# Side-chain swaps in a minibinder against janus-B

The target is sex-regulated protein janus-B from Ixodes.

Target sequence: MSAASFESIPTVKLDNGRFKYILIKVHDKNDDSRTKLIVRGSAGAAYHSDIFDSESAKIEAIQGLELECLGGGRIIHNPDRKEIKVFGYSQGYGQADHSKTVEILKNFYPNYDSITFSNEGY

Starting minibinder sequence: MSLEELERKVERFRRLLREGGAEGRRVAEAIVRVVEEVPPEDILAIVREFIRRSGLSRKLKRELFRLFEDLSDEEAVEFLRLFAEQVRR

All structures and binding effects described here are computed predictions, and none has been measured in a laboratory.

## 1. Binder position 48

With serine in place of Arg48, in the binder's third helix, the candidate ranks far lower than the starting design. The arginine hydrogen-bonds to the backbone of target Gln91 and rests against Tyr93 and Gly94. With serine, no reliable bound arrangement emerges. A plausible reason is that so short a side chain cannot reach this target loop.

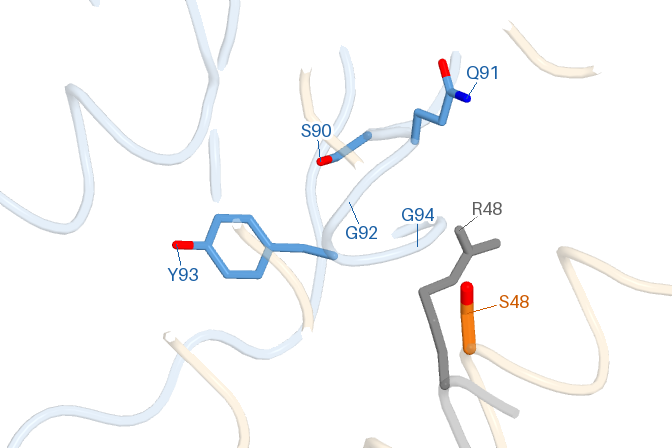
Serine in place of binder Arg48, with the old side chain gray, the new one orange, and target residues Ser90 to Gly94 blue. Each close-up shows one of several predicted models, with close polar atoms joined by dashes; only those that persist from model to model count as bonds in the text.

## 2. Binder position 66

Methionine in place of Arg66, in the fourth helix, is expected to reduce affinity sharply. The arginine forms a salt bridge with target Asp53, whereas the methionine candidate cannot be placed on the target with confidence. Methionine is long and flexible but neutral, which suggests that the missing positive charge matters.

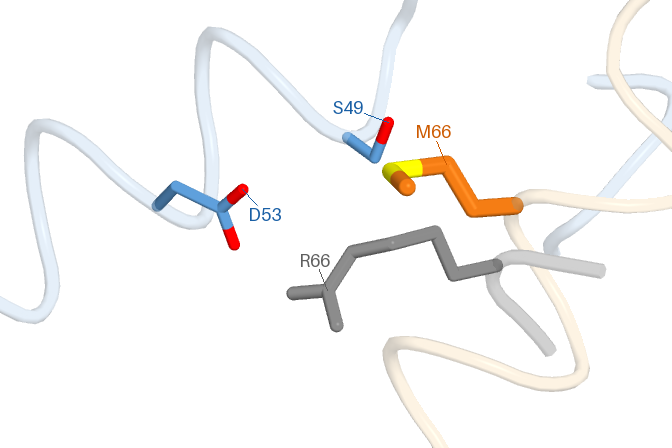
Methionine in place of binder Arg66, with target Ser49 and Asp53.

## 3. Binder position 68

The predicted effect of alanine in place of Phe68, also in the fourth helix, is strongly negative. The phenylalanine only grazes target Gln91 and Gly92, yet without it the modelled complex becomes uncertain. Such faint contact does not explain the loss. The ring may instead support the binder's own fold, so the starting design stays in use.

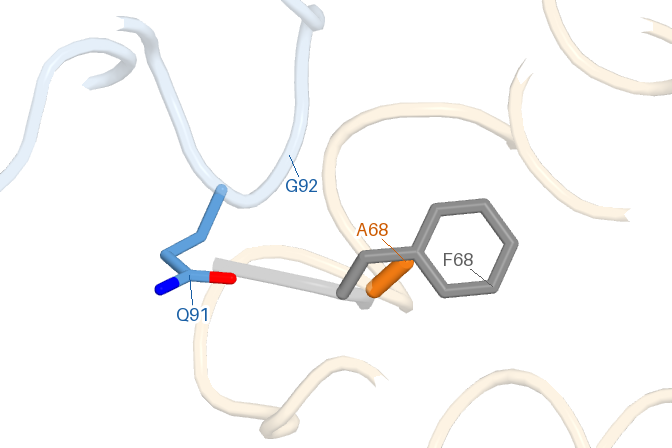
Alanine in place of binder Phe68, with target Gln91 and Gly92.

## 4. Binder position 45

Arginine in place of Ala45, in the third helix, gives a better predicted binder. Neither residue makes lasting contact with the target, so the contacts offer no explanation. An indirect effect on the helix or on the binder's surface charge is possible. The swap is kept, and this candidate becomes the current lead.

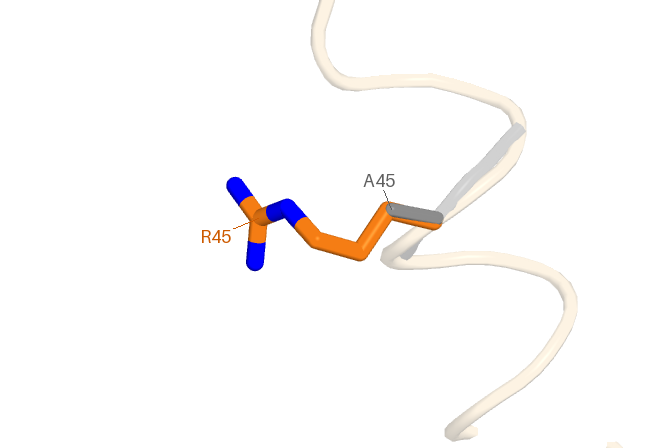
Arginine in place of binder Ala45, with no target residue near enough to be drawn.

## 5. Binder position 58

With tyrosine in place of Arg58, in the fourth helix, predicted binding is improved. The arginine hydrogen-bonds to target His27, lies against His27 and Glu66, and forms a salt bridge with the latter. Tyrosine gives up the salt bridge, retains the other interactions and also covers Glu68. Elsewhere, binder Arg48 gains a hydrogen bond to the target's Gly92 backbone, and binder Arg62 gains one to Ser56.

A broad, flat ring seems to suit these target strands, even though the glutamates might appear to call for a positive charge. Tyr58 joins Arg45 in the current lead.

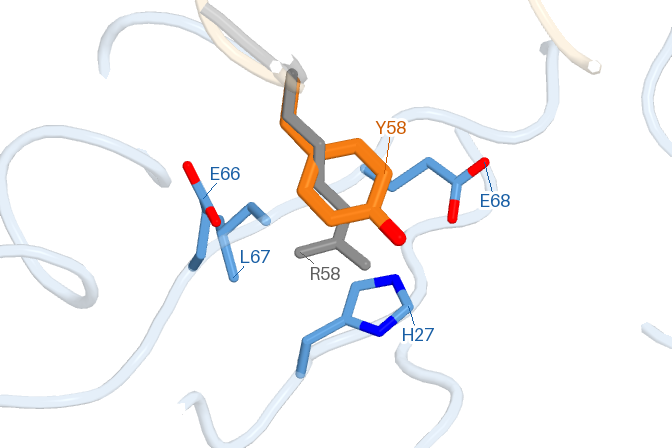
Tyrosine in place of binder Arg58, with target His27, Glu66, Leu67 and Glu68.

## 6. Binder position 71

Glutamate in place of Leu71, in the loop after the fourth helix, ranks far below the current lead. Leu71 hydrogen-bonds to target Gln91 through its backbone, and the glutamate candidate yields no dependable model of the complex. Since glutamate has the same backbone atoms, the effect is probably indirect: the leucine side chain may hold the loop in shape.

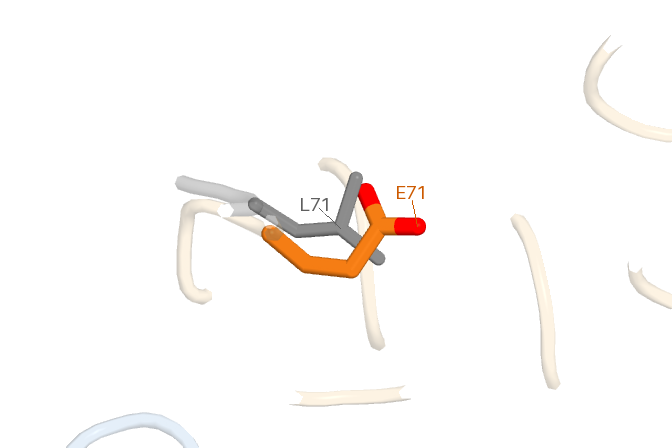
Glutamate in place of binder Leu71, with no target residue in drawing range.

## 7. Binder position 73

Valine in place of Asp73, in the fifth helix, makes a much poorer predicted binder. Aspartate hydrogen-bonds to target Gln91, while valine, which has no polar side-chain atoms, merely brushes it. Binder Arg48 also loses its hydrogen bonds to the Gln91 side chain and Gly92 backbone, and comes to rest on Tyr93. The aspartate may help position Gln91 for a wider polar network.

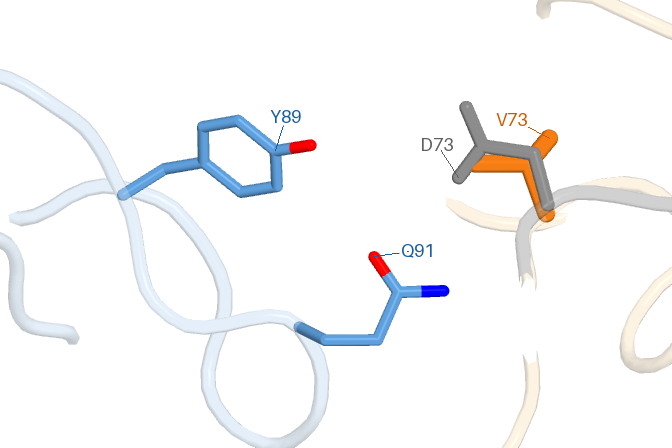
Valine in place of binder Asp73, with target Tyr89 and Gln91.

## 8. Binder position 71

Isoleucine in place of Leu71 is expected to reduce affinity. The backbone hydrogen bond to target Gln91 survives, but other contacts shift. Binder Arg48 loses its bond to the Gln91 side chain and leans on Tyr93, while binder Arg52 loses a hydrogen bond to the target's Cys69 backbone. Isoleucine is similarly hydrophobic but branches nearer the main chain, so shape appears to count here.

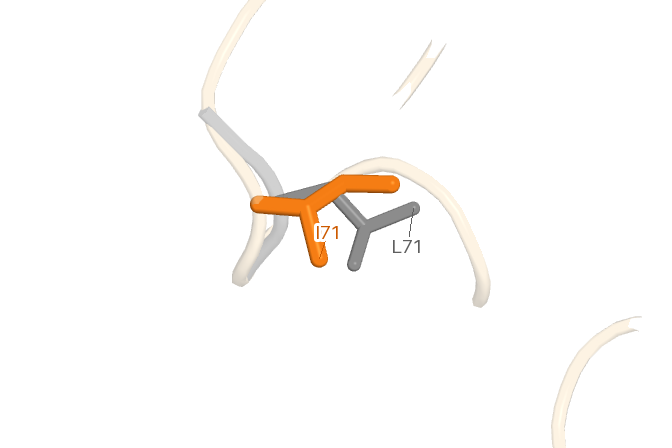
Isoleucine in place of binder Leu71, with no target residue close enough to appear.

## 9. Binder position 52

With methionine in place of Arg52, in the third helix, the candidate ranks lower. In the current lead, this arginine hydrogen-bonds to the backbones of target Cys69 and Tyr93 and sits against Leu70. Methionine makes only glancing contact with Glu68 and Cys69, and binder Arg48 loses its bonds to the Gln91 side chain and Gly92 backbone. The site seems to need arginine's hydrogen-bond donors as well as its length.

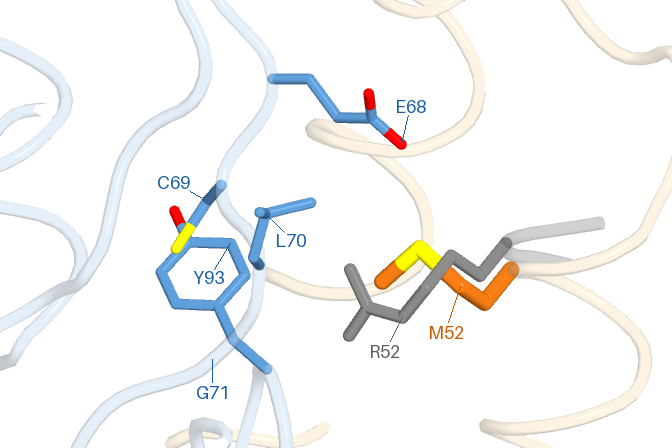
Methionine in place of binder Arg52, with target Glu68 to Gly71 and Tyr93.

## 10. Binder position 58

Histidine in place of Tyr58 has a large negative predicted effect. Tyrosine spans target His27, Glu66 and Glu68, but histidine engages only Glu66, through packing and a hydrogen bond. Binder Arg62 loses its bond to target Ser56. Binder Arg48 settles against Tyr93 and lets go of the Gln91 side chain and Gly92 backbone. The smaller, more polar ring probably covers too little of this surface.

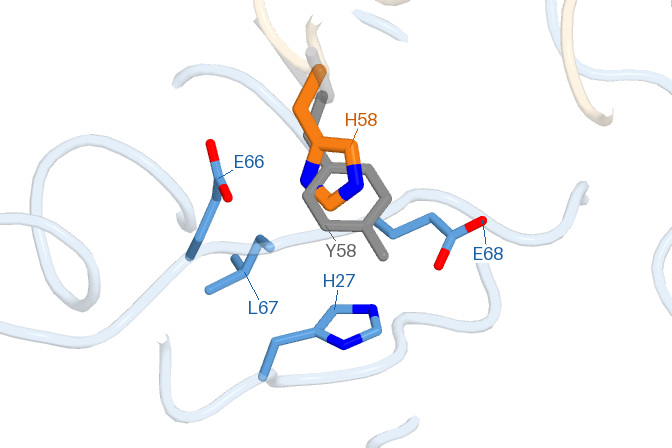
Histidine in place of binder Tyr58, with target His27 and Glu66 to Glu68.

## 11. Binder position 65

Predicted binding is greatly reduced by methionine in place of Phe65, in the fourth helix. Both side chains lie against target Gly92 and Tyr93, so the visible changes are elsewhere. Binder Arg48 trades its bonds to the Gln91 side chain and Gly92 backbone for contact with Tyr93, and binder Arg52 releases the Cys69 backbone. A rigid ring may brace this target loop better than a flexible chain does.

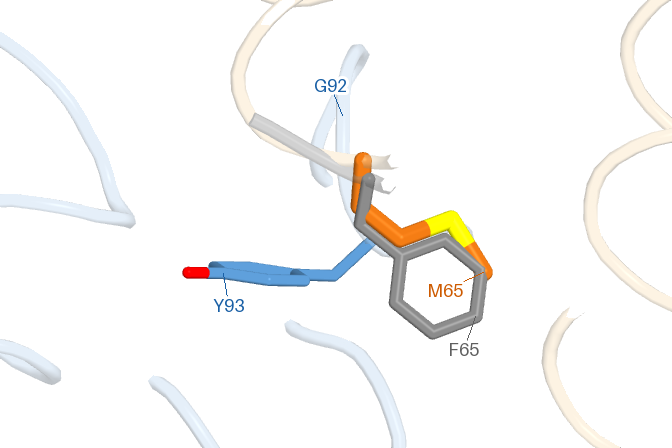
Methionine in place of binder Phe65, with target Gly92 and Tyr93.

## 12. Binder position 71

Methionine in place of Leu71 gives a poorer predicted binder. The backbone hydrogen bond to target Gln91 persists, and the contacts do not account for the decline. Together with isoleucine, this result suggests that hydrophobicity alone does not reproduce leucine's fit. The current lead still carries only the Arg45 and Tyr58 swaps.

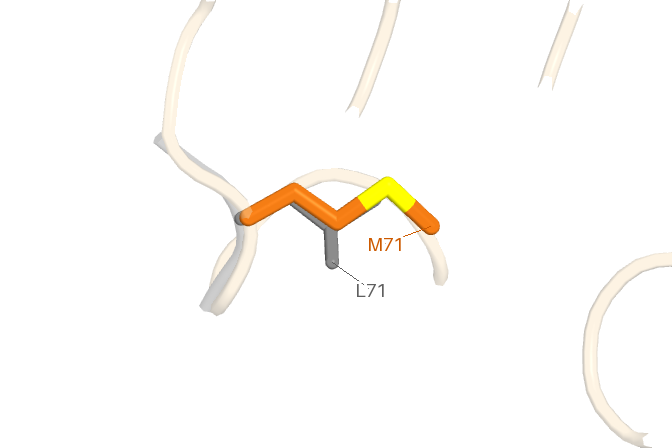
Methionine in place of binder Leu71, with no target residue near enough to show.

## 13. Binder position 62

Aspartate in place of Arg62, in the fourth helix, is expected to enhance affinity substantially. The arginine forms a salt bridge with target Glu60, hydrogen-bonds to Ser56 and the Leu67 backbone, and rests on Phe52. Aspartate keeps only the Phe52 contact and adds a hydrogen bond to Tyr93. It also brings a like charge near target Asp53, while binder Glu69 loses contact with Gly92.

These contacts alone would hardly suggest so large a gain. Perhaps a short acceptor that pairs with Tyr93 fits this spot better than a bulky arginine. Asp62 is carried into the current lead.

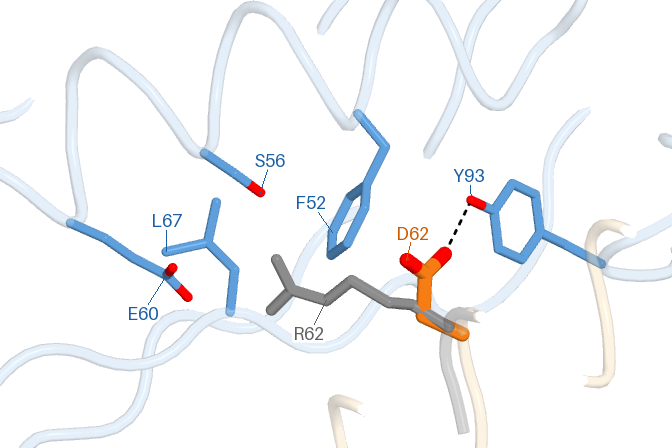
Aspartate in place of binder Arg62, with target Phe52, Ser56, Glu60, Leu67 and Tyr93.

## 14. Binder position 71

With asparagine in place of Leu71, the candidate ranks far lower. The backbone hydrogen bond to target Gln91 gives way to a marginal contact. Binder Arg48 loses its bond to the Gln91 side chain, and binder Glu69 loses its bond to the target's His48 backbone. Both polar replacements fare worse than the hydrophobic ones, consistent with a nonpolar side chain anchoring the binder's loop.

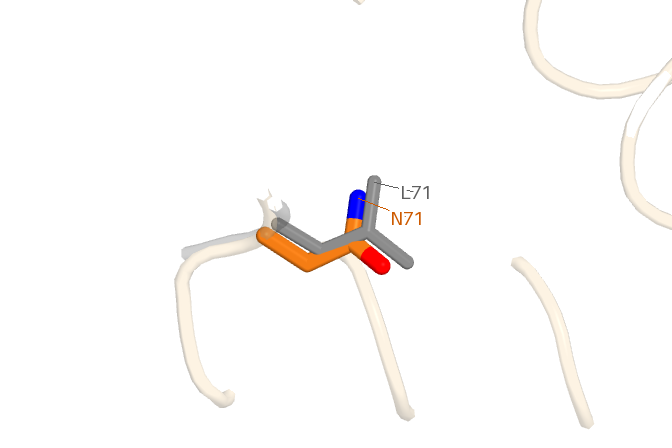
Asparagine in place of binder Leu71, with no target residue within drawing distance.

## 15. Binder position 66

Lysine in place of Arg66 leaves predicted binding essentially unchanged. Each lies against target Ser49 and forms a salt bridge with Asp53. Set beside the methionine result, this points to positive charge on a long side chain as the requirement. The current lead retains arginine.

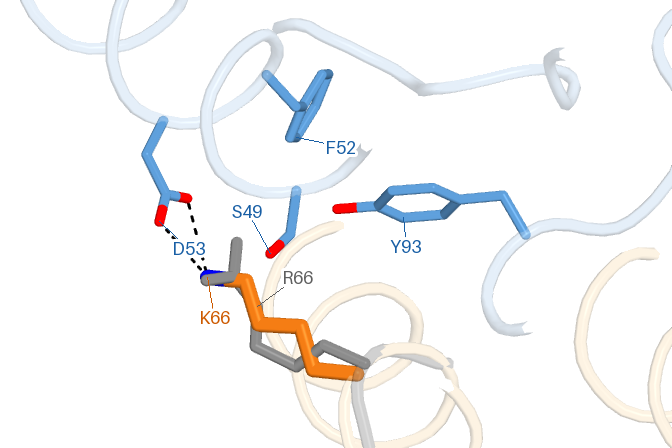
Lysine in place of binder Arg66, with target Ser49, Phe52, Asp53 and Tyr93.

## 16. Binder position 58

The predicted effect of phenylalanine in place of Tyr58 is roughly neutral. The hydrogen bond to target His27 disappears with the hydroxyl group, but the ring still covers His27, Glu66 and Glu68. Packing therefore seems to be tyrosine's main contribution, in line with the smaller histidine ranking far lower. Tyrosine stays in the current lead.

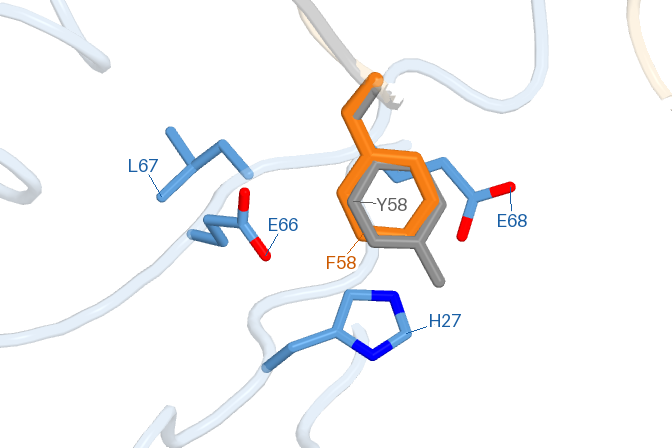
Phenylalanine in place of binder Tyr58, with target His27 and Glu66 to Glu68.

## The final design and what janus-B favors

The best design is candidate 13, with arginine in place of Ala45, tyrosine in place of Arg58 and aspartate in place of Arg62. It ranks far higher than the starting design, and its interface is predicted with confidence.

Final sequence: MSLEELERKVERFRRLLREGGAEGRRVAEAIVRVVEEVPPEDILRIVREFIRRSGLSYKLKDELFRLFEDLSDEEAVEFLRLFAEQVRR

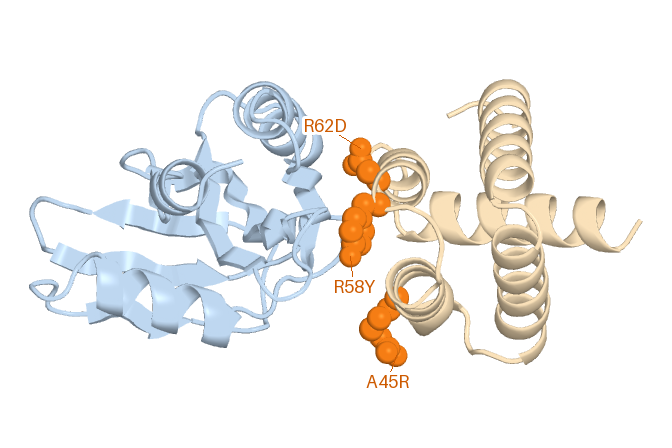
The final complex, with the target pale blue, the binder pale orange and the side chains that differ from the start shown as orange spheres.

The predictions favor a binder that grips the target loop from Gln91 to Gly94. Binder Arg48 and Arg52 supply long hydrogen-bond donors for the target backbone, Asp73 and the backbone of Leu71 engage Gln91, and Phe65 lays a ring against Gly92 and Tyr93. At binder position 62, aspartate bonding to Tyr93 is strongly preferred over arginine.

On either side of that loop, the predictions favor tyrosine or phenylalanine at binder position 58, over the target's strands, and arginine or lysine at 66, opposite Asp53. Binder Glu69 and Asp70 meet the target stretch from Tyr47 to Ser49, although neither is tested by a swap. Leu71, Phe68 and Arg45 are also favored, despite little or no side-chain contact with the target.

The changes to avoid, by these predictions, are stripping the polar groups from binder positions 48, 52, 66 or 73, removing the rings at 65 or 68, shrinking the ring at 58, and replacing Leu71, especially with a polar residue.